The target is a response regulator transcription factor from Betaproteobacteria, possibly a single domain of it.

Target sequence: MTERITILVVEDQDFMRRALRDLLQSAYPDAAIIEAADGARALELCRSRSPQLVLMDVGLSDANGVDLTAQIKEMLPETAVIVVSQHAGQTYVERAGAAGAFAYITKDSVYRELLPTVCRALGPAVSGGGHRDPQ

Starting nanobody, numbered sequentially along the chain: EVQLVESGGGLVQTGGSLRLSCTASGSISSILVIGWYRQVPGTQYELVAGIFGEDITIYEDSVKGRFTISRDNAKNTLYLQMNSLKPEDTGMYYCAGLDKSSYSPSWGQGTQVTVSS

This is the structural model for those sequences.
């Protein structure tokens, strides 16, 4: 049996956060999908739960998600961070990459691009053991 | 701002069917996620069925196989086909979605579904 994957969704808009959780839970039924509505809670959950993947909204009420990405990557170098933003443009993509983000997705395209991007970030054997068991 | 208006609720016997409609004032394709929600007595709304992006559909476990969500972009209308209805399906059903330009949710006023035993 593979170990349970933990995915953290960081988004301050309640409707959007719940929608992303529902999408991820549907695609990864055995994963623990945990949520944070602000940056302080996100960092707290990263310390206590060590998620394998973080979906990070840039425009949080208490913090900038790109700055949080840098903090999370310093704390958890193996954790993949996918940045989600209303902003398009090369400057934003470059800043997210410099902070250590695995990918940058615009909110216009999030539902089209999220699941393929998560699949790439988690890789073929993303559980703690690195073993796939299709049983 | 997108405005959503539900219709199609009513009284039906156990085992019966209803089709709910939700018409949007703007383009329904500008909505990042749109779906049907029902109010849990006391506190909160739960997703019954939703369309995420263009064609990803999600159903709450208790309605899988009985309910079908669909969208007609030309008519700016979201549908919920509700079959094999049970008394537990009784409730106020709301159409809701997140408009991508305003990043703000829109909720309809609701349509009542009542399933008699």
């Amino acid at each position: 049996m593979t170990e349970r994957i933990t995915i953290l969704v960081v988004e301050d808009q309640d409707f959007m956060r719940r929608a992303l959780r529902d999408l991820l839970q549907s695609a990864y039924p055995d994963a623990a999908i945990i949520e944070a509505a602000d940056g302080a809670r996100a960092l707290e959950l990263c310390r206590s739960r060590s998620p394998q993947l973080v979906l990070m909204d840039v425009g949080l009420s208490d913090a900038n998600g790109v700055d949080l990405t840098a903090q999370i990557k310093e704390m958890l170098p193996e954790t993949a961070v996918i940045v989600v933003s209303q902003h398009a443009g090369q400057t934003y993509v470059e800043r997210a990459g410099a902070a250590g983000a695995f990918a940058y997705i615009t909110k216009d395209s999030v539902y089209r691009e999220l699941l393929p991007t998560v699949c790439r970030a988690l890789g073929p054997a993303v559980s703690g053991g690195g073993h796939r068991d299709p049983q | 701002e997108v405005q959503l208006v539900e219709s199609g609720g009513g009284l039906v016997q156990t085992g019966g069917s209803l089709r709910l409609s939700c018409t949007a004032s703007g383009s329904i394709s500008s909505i990042l996620v749109i779906g049907w929600y029902r109010q849990v007595p006391g506190t909160q709304y739960e997703l019954v069925a939703g369309i995420f992006g263009e064609d990803i559909t999600i159903y709450e476990d208790s309605v899988k196989g009985r309910f079908t969500i669909s969208r007609d972009n030309a008519k700016n209308t979201l549908y919920l086909q509700m079959n094999s209805l049970k008394p537990e399906d009784t409730g106020m059903y709301y159409c809701a979605g997140l408009d991508k330009s305003s990043y703000s949710p829109s909720w309809g006023q609701g349509t009542q579904v009542t399933v008699s035993s």

All structures and outcomes here are computed predictions, and none comes from an experiment.

## Variant 1

In the binder's CDR3, K100 grazes the target's D108, while Y103 hydrogen-bonds to the target's E11 and K107 and also contacts Q13, M16 and Q86. How would you describe the impact of K100->R and Y103->I on binding?

Strongly negative, the prediction says, with no reliable pose. Isoleucine cannot make tyrosine's side-chain hydrogen bonds, a likely cause, though arginine may contribute.

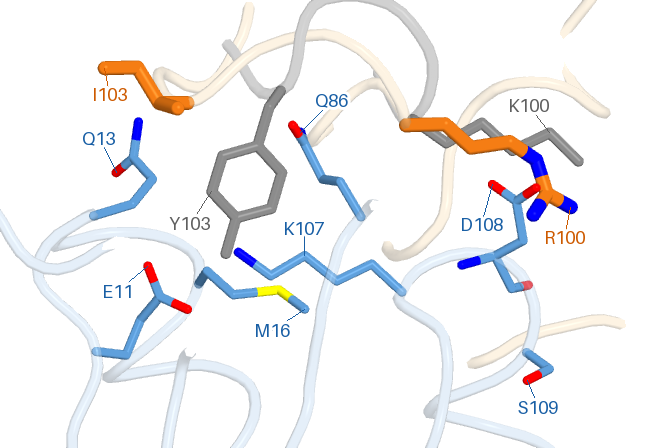
Y103->I and K100->R near the target's E11, K107 and D108, with old side chains gray, new ones orange and target residues blue. The close-ups each come from a single predicted structure, whose polar contacts are dashed; the description keeps to bonds found in a majority of the models.

## Variant 2

The binder's L32 (CDR1) rests on the target's Y111, which G53 (CDR2) only brushes. Is this binder improved by L32->I and G53->N?

It appears not; predicted binding worsens greatly. I32 keeps its contact and N53 meets the target's Y111 and R112. The binder's Y103 gains a hydrogen bond to the target's D108 backbone but loses its bond to E11 and its packing on Q13 and M16. Added bulk at 53 may shift the binder.

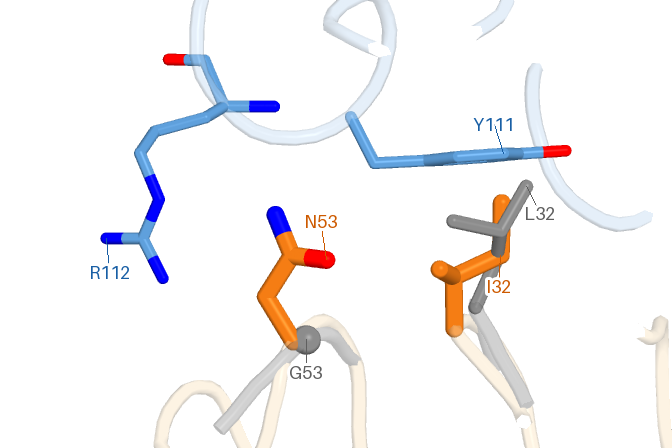
L32->I and G53->N beside the target's Y111 and R112.

## Variant 3

The binder's V33 (CDR1) touches the target's F15, A19 and Y111, and I58 (CDR2) touches its L23 and S26. Could V33->F and I58->F give the binder a tighter hold?

No, a far looser hold is predicted, and the placement becomes uncertain. One or both rings may be too large for these already occupied spaces.

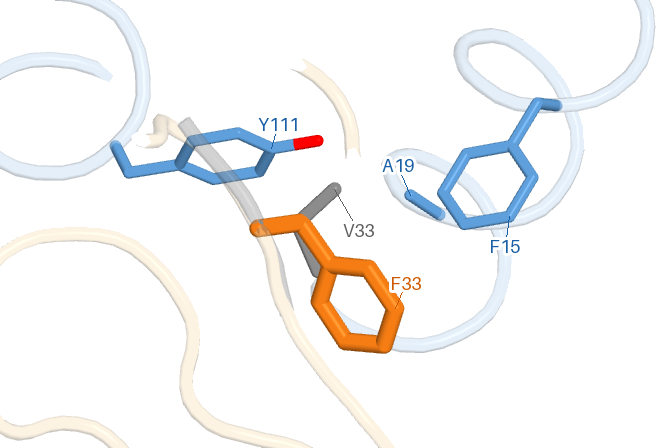
V33->F with the target's F15, A19 and Y111.

## Variant 4

The binder's P105, in CDR3, lies against the target's F15. Does P105->D reduce affinity?

No, it raises the predicted affinity, and this variant becomes the running best. D105 keeps the F15 contact and adds a hydrogen bond to the target's Q13. Its carboxylate can accept a bond from glutamine's amide, which probably explains the gain.

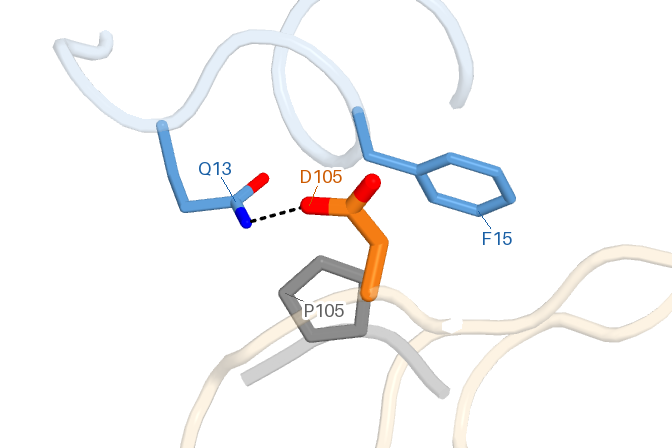
P105->D beside the target's Q13 and F15.

## Variant 5

In the running best, CDR3's G97 skims the target's F15, and K100 lies against its D108. What impact do G97->A and K100->Y have on binding?

A large negative one, most likely. A97 still only skims F15, while Y100 keeps the D108 contact and hydrogen-bonds through its backbone to the target's Q86. The binder's L32 gains the target's M16, and V33 loses Y111. These contacts explain little; losing a positive charge beside D108, or glycine's flexibility, may matter.

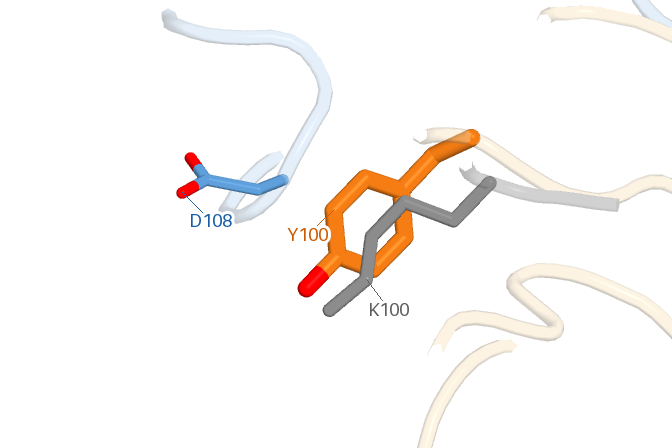
K100->Y next to the target's D108.

## Variant 6

The binder's G53 makes only slight contact with the target's Y111. Is the binder improved by G53->L alone?

It appears not; modelled binding is far worse, with no dependable pose. Together with the asparagine variant, this suggests that position 53 lacks room for a sizeable side chain or needs glycine's backbone freedom.

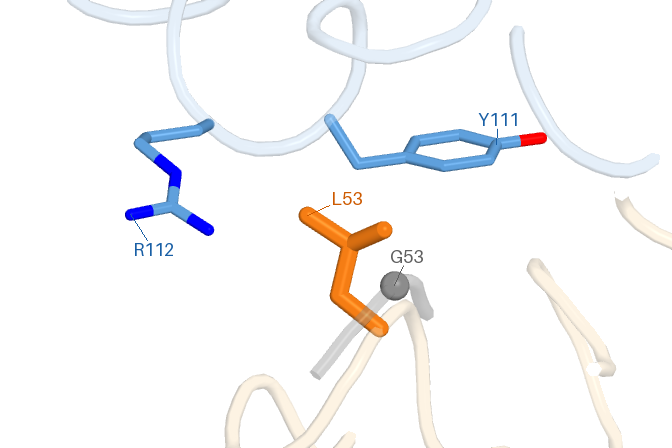
G53->L near the target's Y111 and R112.

## Variant 7

The binder's L32 now brushes the target's K107 and Y111, and V33 sits against its F15, A19 and Y111. Could L32->R and V33->P tighten the hold?

No, the computed hold is much looser, and no clear pose emerges. Arginine could repel K107, and proline could distort CDR1; the pair leaves either explanation open.

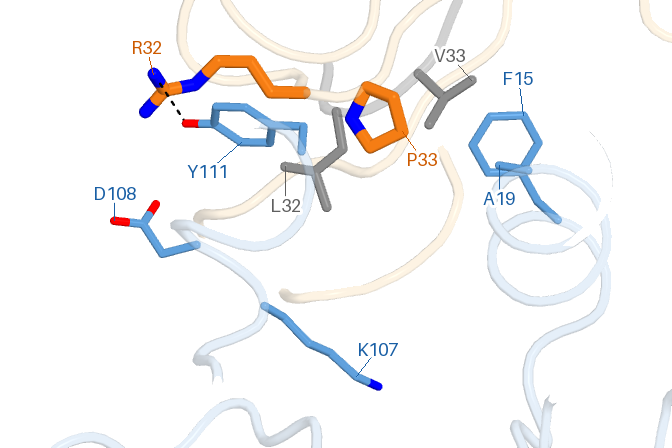
V33->P and L32->R with the target's F15, A19, K107 and Y111.

## Variant 8

The binder's I56 (CDR2) lightly touches the target's L23 and Y111. Y103 still bonds to the target's E11 and K107 and contacts Q13 and M16. Do I56->M and Y103->A reduce affinity?

Yes, predicted affinity falls sharply, and the pose is unresolved. Alanine removes both ring and hydroxyl, plausibly the larger disruption, although methionine's share is unknown.

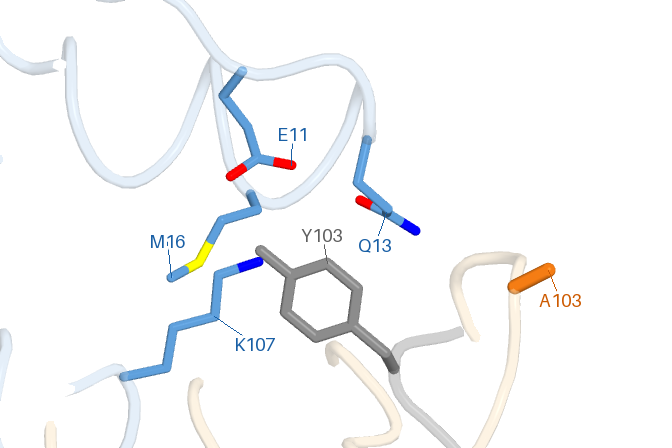
Y103->A among the target's E11, Q13, M16 and K107.

## Variant 9

The binder's L32 grazes the target's K107 and Y111, and G97 grazes its F15. How would you describe the impact of L32->G and G97->L?

Very negative, in the model, which finds no convincing placement. Glycine may loosen CDR1, or leucine may crowd the space near F15. The earlier setback involving alanine at 97 also fits a tight space.

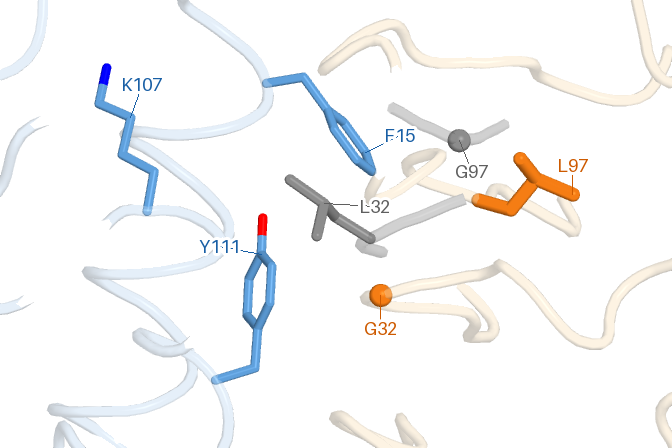
L32->G and G97->L near the target's F15, K107 and Y111.

## Variant 10

The binder's Y103 bonds to the target's E11 and K107, while D105 bonds to its Q13 and touches F15. Is the binder improved by Y103->H and D105->W?

It appears not; expected binding drops steeply, leaving no trustworthy pose. Histidine may be too short to span tyrosine's partners, and tryptophan replaces a small hydrogen-bond acceptor with a bulky ring.

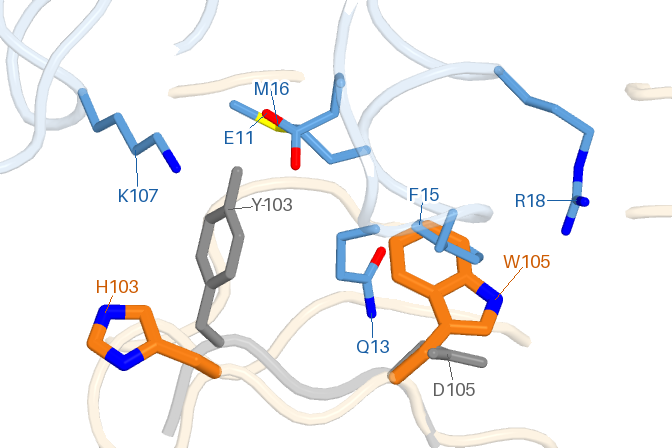
Y103->H and D105->W with the target's E11, Q13, F15 and K107.

## Variant 11

The binder's K100 contacts the target's D108, and Y103 nestles among its E11, Q13, M16 and K107. Could K100->R and Y103->S give a tighter hold?

No, the prediction is a much weaker hold without a settled pose. Serine has a hydroxyl but lacks tyrosine's reach and packing surface. That is the likelier problem, since arginine preserves the charge at 100, but neither substitution is isolated.

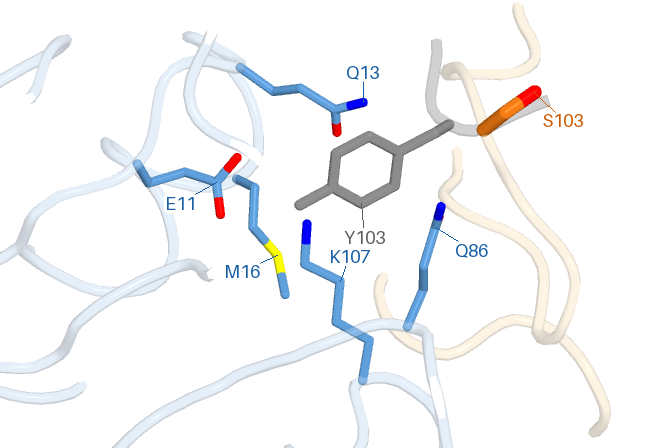
Y103->S facing the target's E11, Q13, M16 and K107.

## Variant 12

In the binder's CDR2, E54 has no lasting target contact, and I56 just reaches the target's L23 and Y111. Do E54->P and I56->L reduce affinity?

No, they raise the computed affinity, and both join D105 in the running best. P54 now rests on Y111, and L56 packs against L23 and Y111. The binder's L32 gains packing on the target's K107 and D108, and F52 on L20, while V33 loses Y111 and I58 loses S26. Better nonpolar coverage probably helps, though the credit cannot be divided.

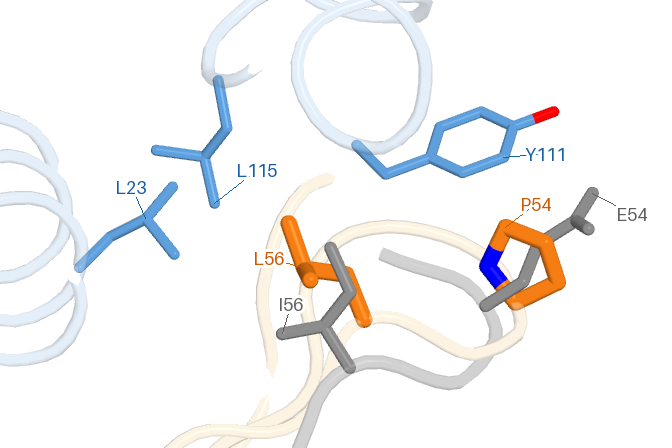
I56->L and E54->P beside the target's L23 and Y111.

## Variant 13

The binder's F52 (CDR2) lies across the target's A19, L20, L23, V110 and Y111, while D99 (CDR3) makes no persistent contact. What impact do F52->W and D99->S have on binding?

A positive one, most likely, and both enter the running best. W52 keeps all those contacts and adds the target's M16, although the binder's V33 loses F15. The larger ring plausibly fills this hydrophobic patch better. S99 also lacks a lasting contact, but an indirect contribution remains possible.

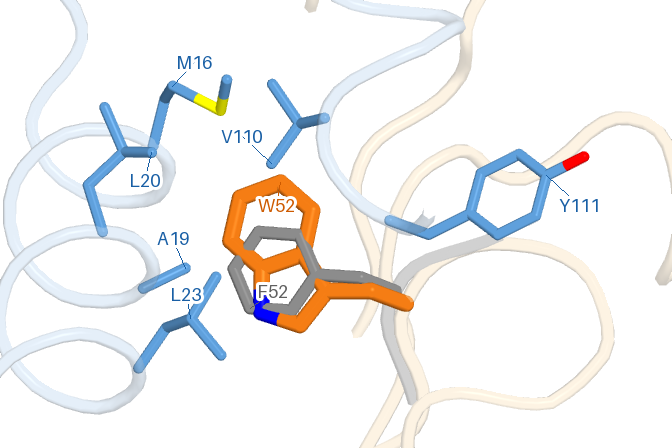
F52->W among the target's M16, A19, L20, L23, V110 and Y111.

## Variant 14

The binder's W52 covers that hydrophobic patch, and D105 bonds to the target's Q13 beside F15. Is the binder improved by W52->S and D105->E?

It appears not; predicted binding deteriorates badly, and the pose is uncertain. Small, polar serine would leave the patch largely uncovered, and the longer glutamate might also misplace its carboxylate.

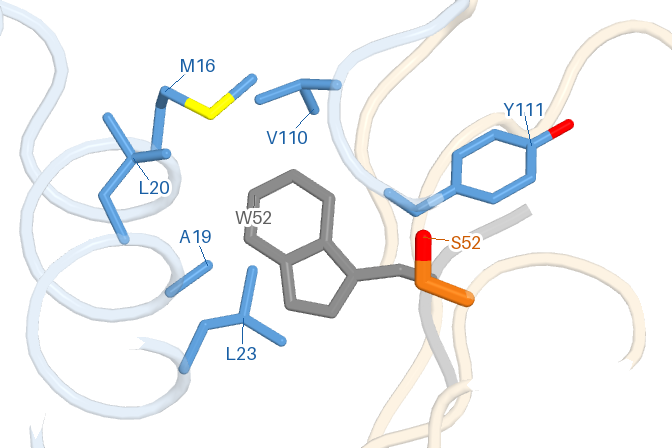
W52->S with the target's M16, A19, L20, L23, V110 and Y111.

## Variant 15

The binder's L56 rests on the target's L23 and Y111, and D105 contacts its Q13 and F15. Could L56->P and D105->T tighten the hold?

No, the modelled hold is far looser, with no credible pose. Proline may sacrifice leucine's packing or bend CDR2, while threonine may not reproduce aspartate's bond to Q13.

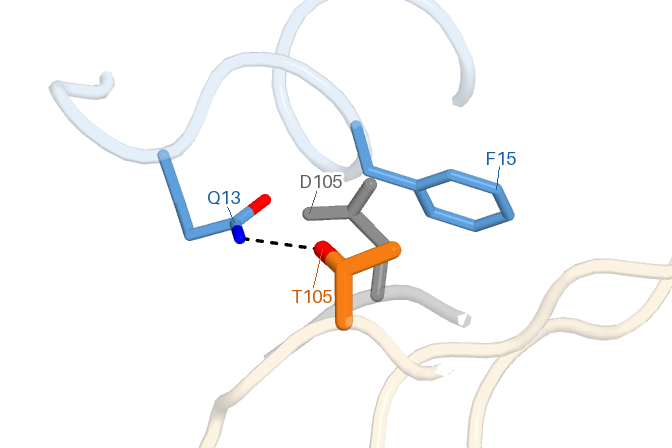
D105->T beside the target's Q13 and F15.

## What the target wants

The best design overall is variant 13, which carries F52->W, E54->P, I56->L, D99->S and P105->D. It has a confidently modelled interface and is predicted to bind far better than the start.

Final sequence: EVQLVESGGGLVQTGGSLRLSCTASGSISSILVIGWYRQVPGTQYELVAGIWGPDLTIYEDSVKGRFTISRDNAKNTLYLQMNSLKPEDTGMYYCAGLSKSSYSDSWGQGTQVTVSS

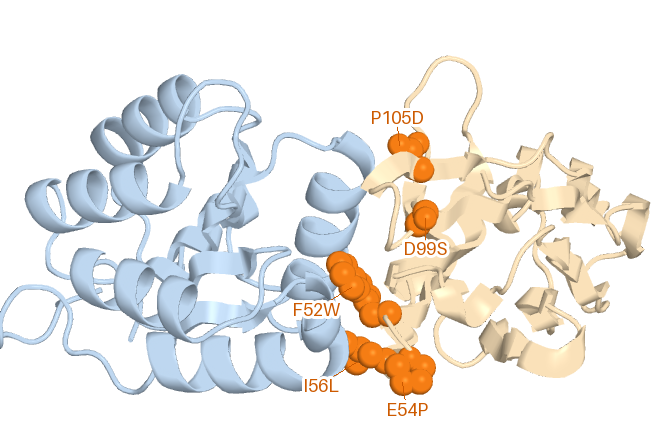
The final complex, with the target pale blue, the binder pale orange and side chains that differ from the start as orange spheres.

The predictions favor nonpolar coverage of the target's helices. A large aromatic at binder position 52 spans the target's M16, A19, L20, L23, V110 and Y111, with P54, L56 and I58 extending the cover around Y111 and L23. The binder's Y37, A96, L98 and W107 surround the target's F15.

At the polar edge, the predictions favor tyrosine at binder position 103, bonding to the target's E11 and K107, and aspartate at 105, bonding to Q13. The binder's K100 forms a salt bridge with the target's D108.

They disfavor leucine in place of the binder's G53. More tentatively, because the evidence comes from paired substitutions, they argue against other side chains at 53, added bulk at 33, 58 or 97, proline at 33 or 56, a small polar residue at 52, and replacing L32, Y103 or D105.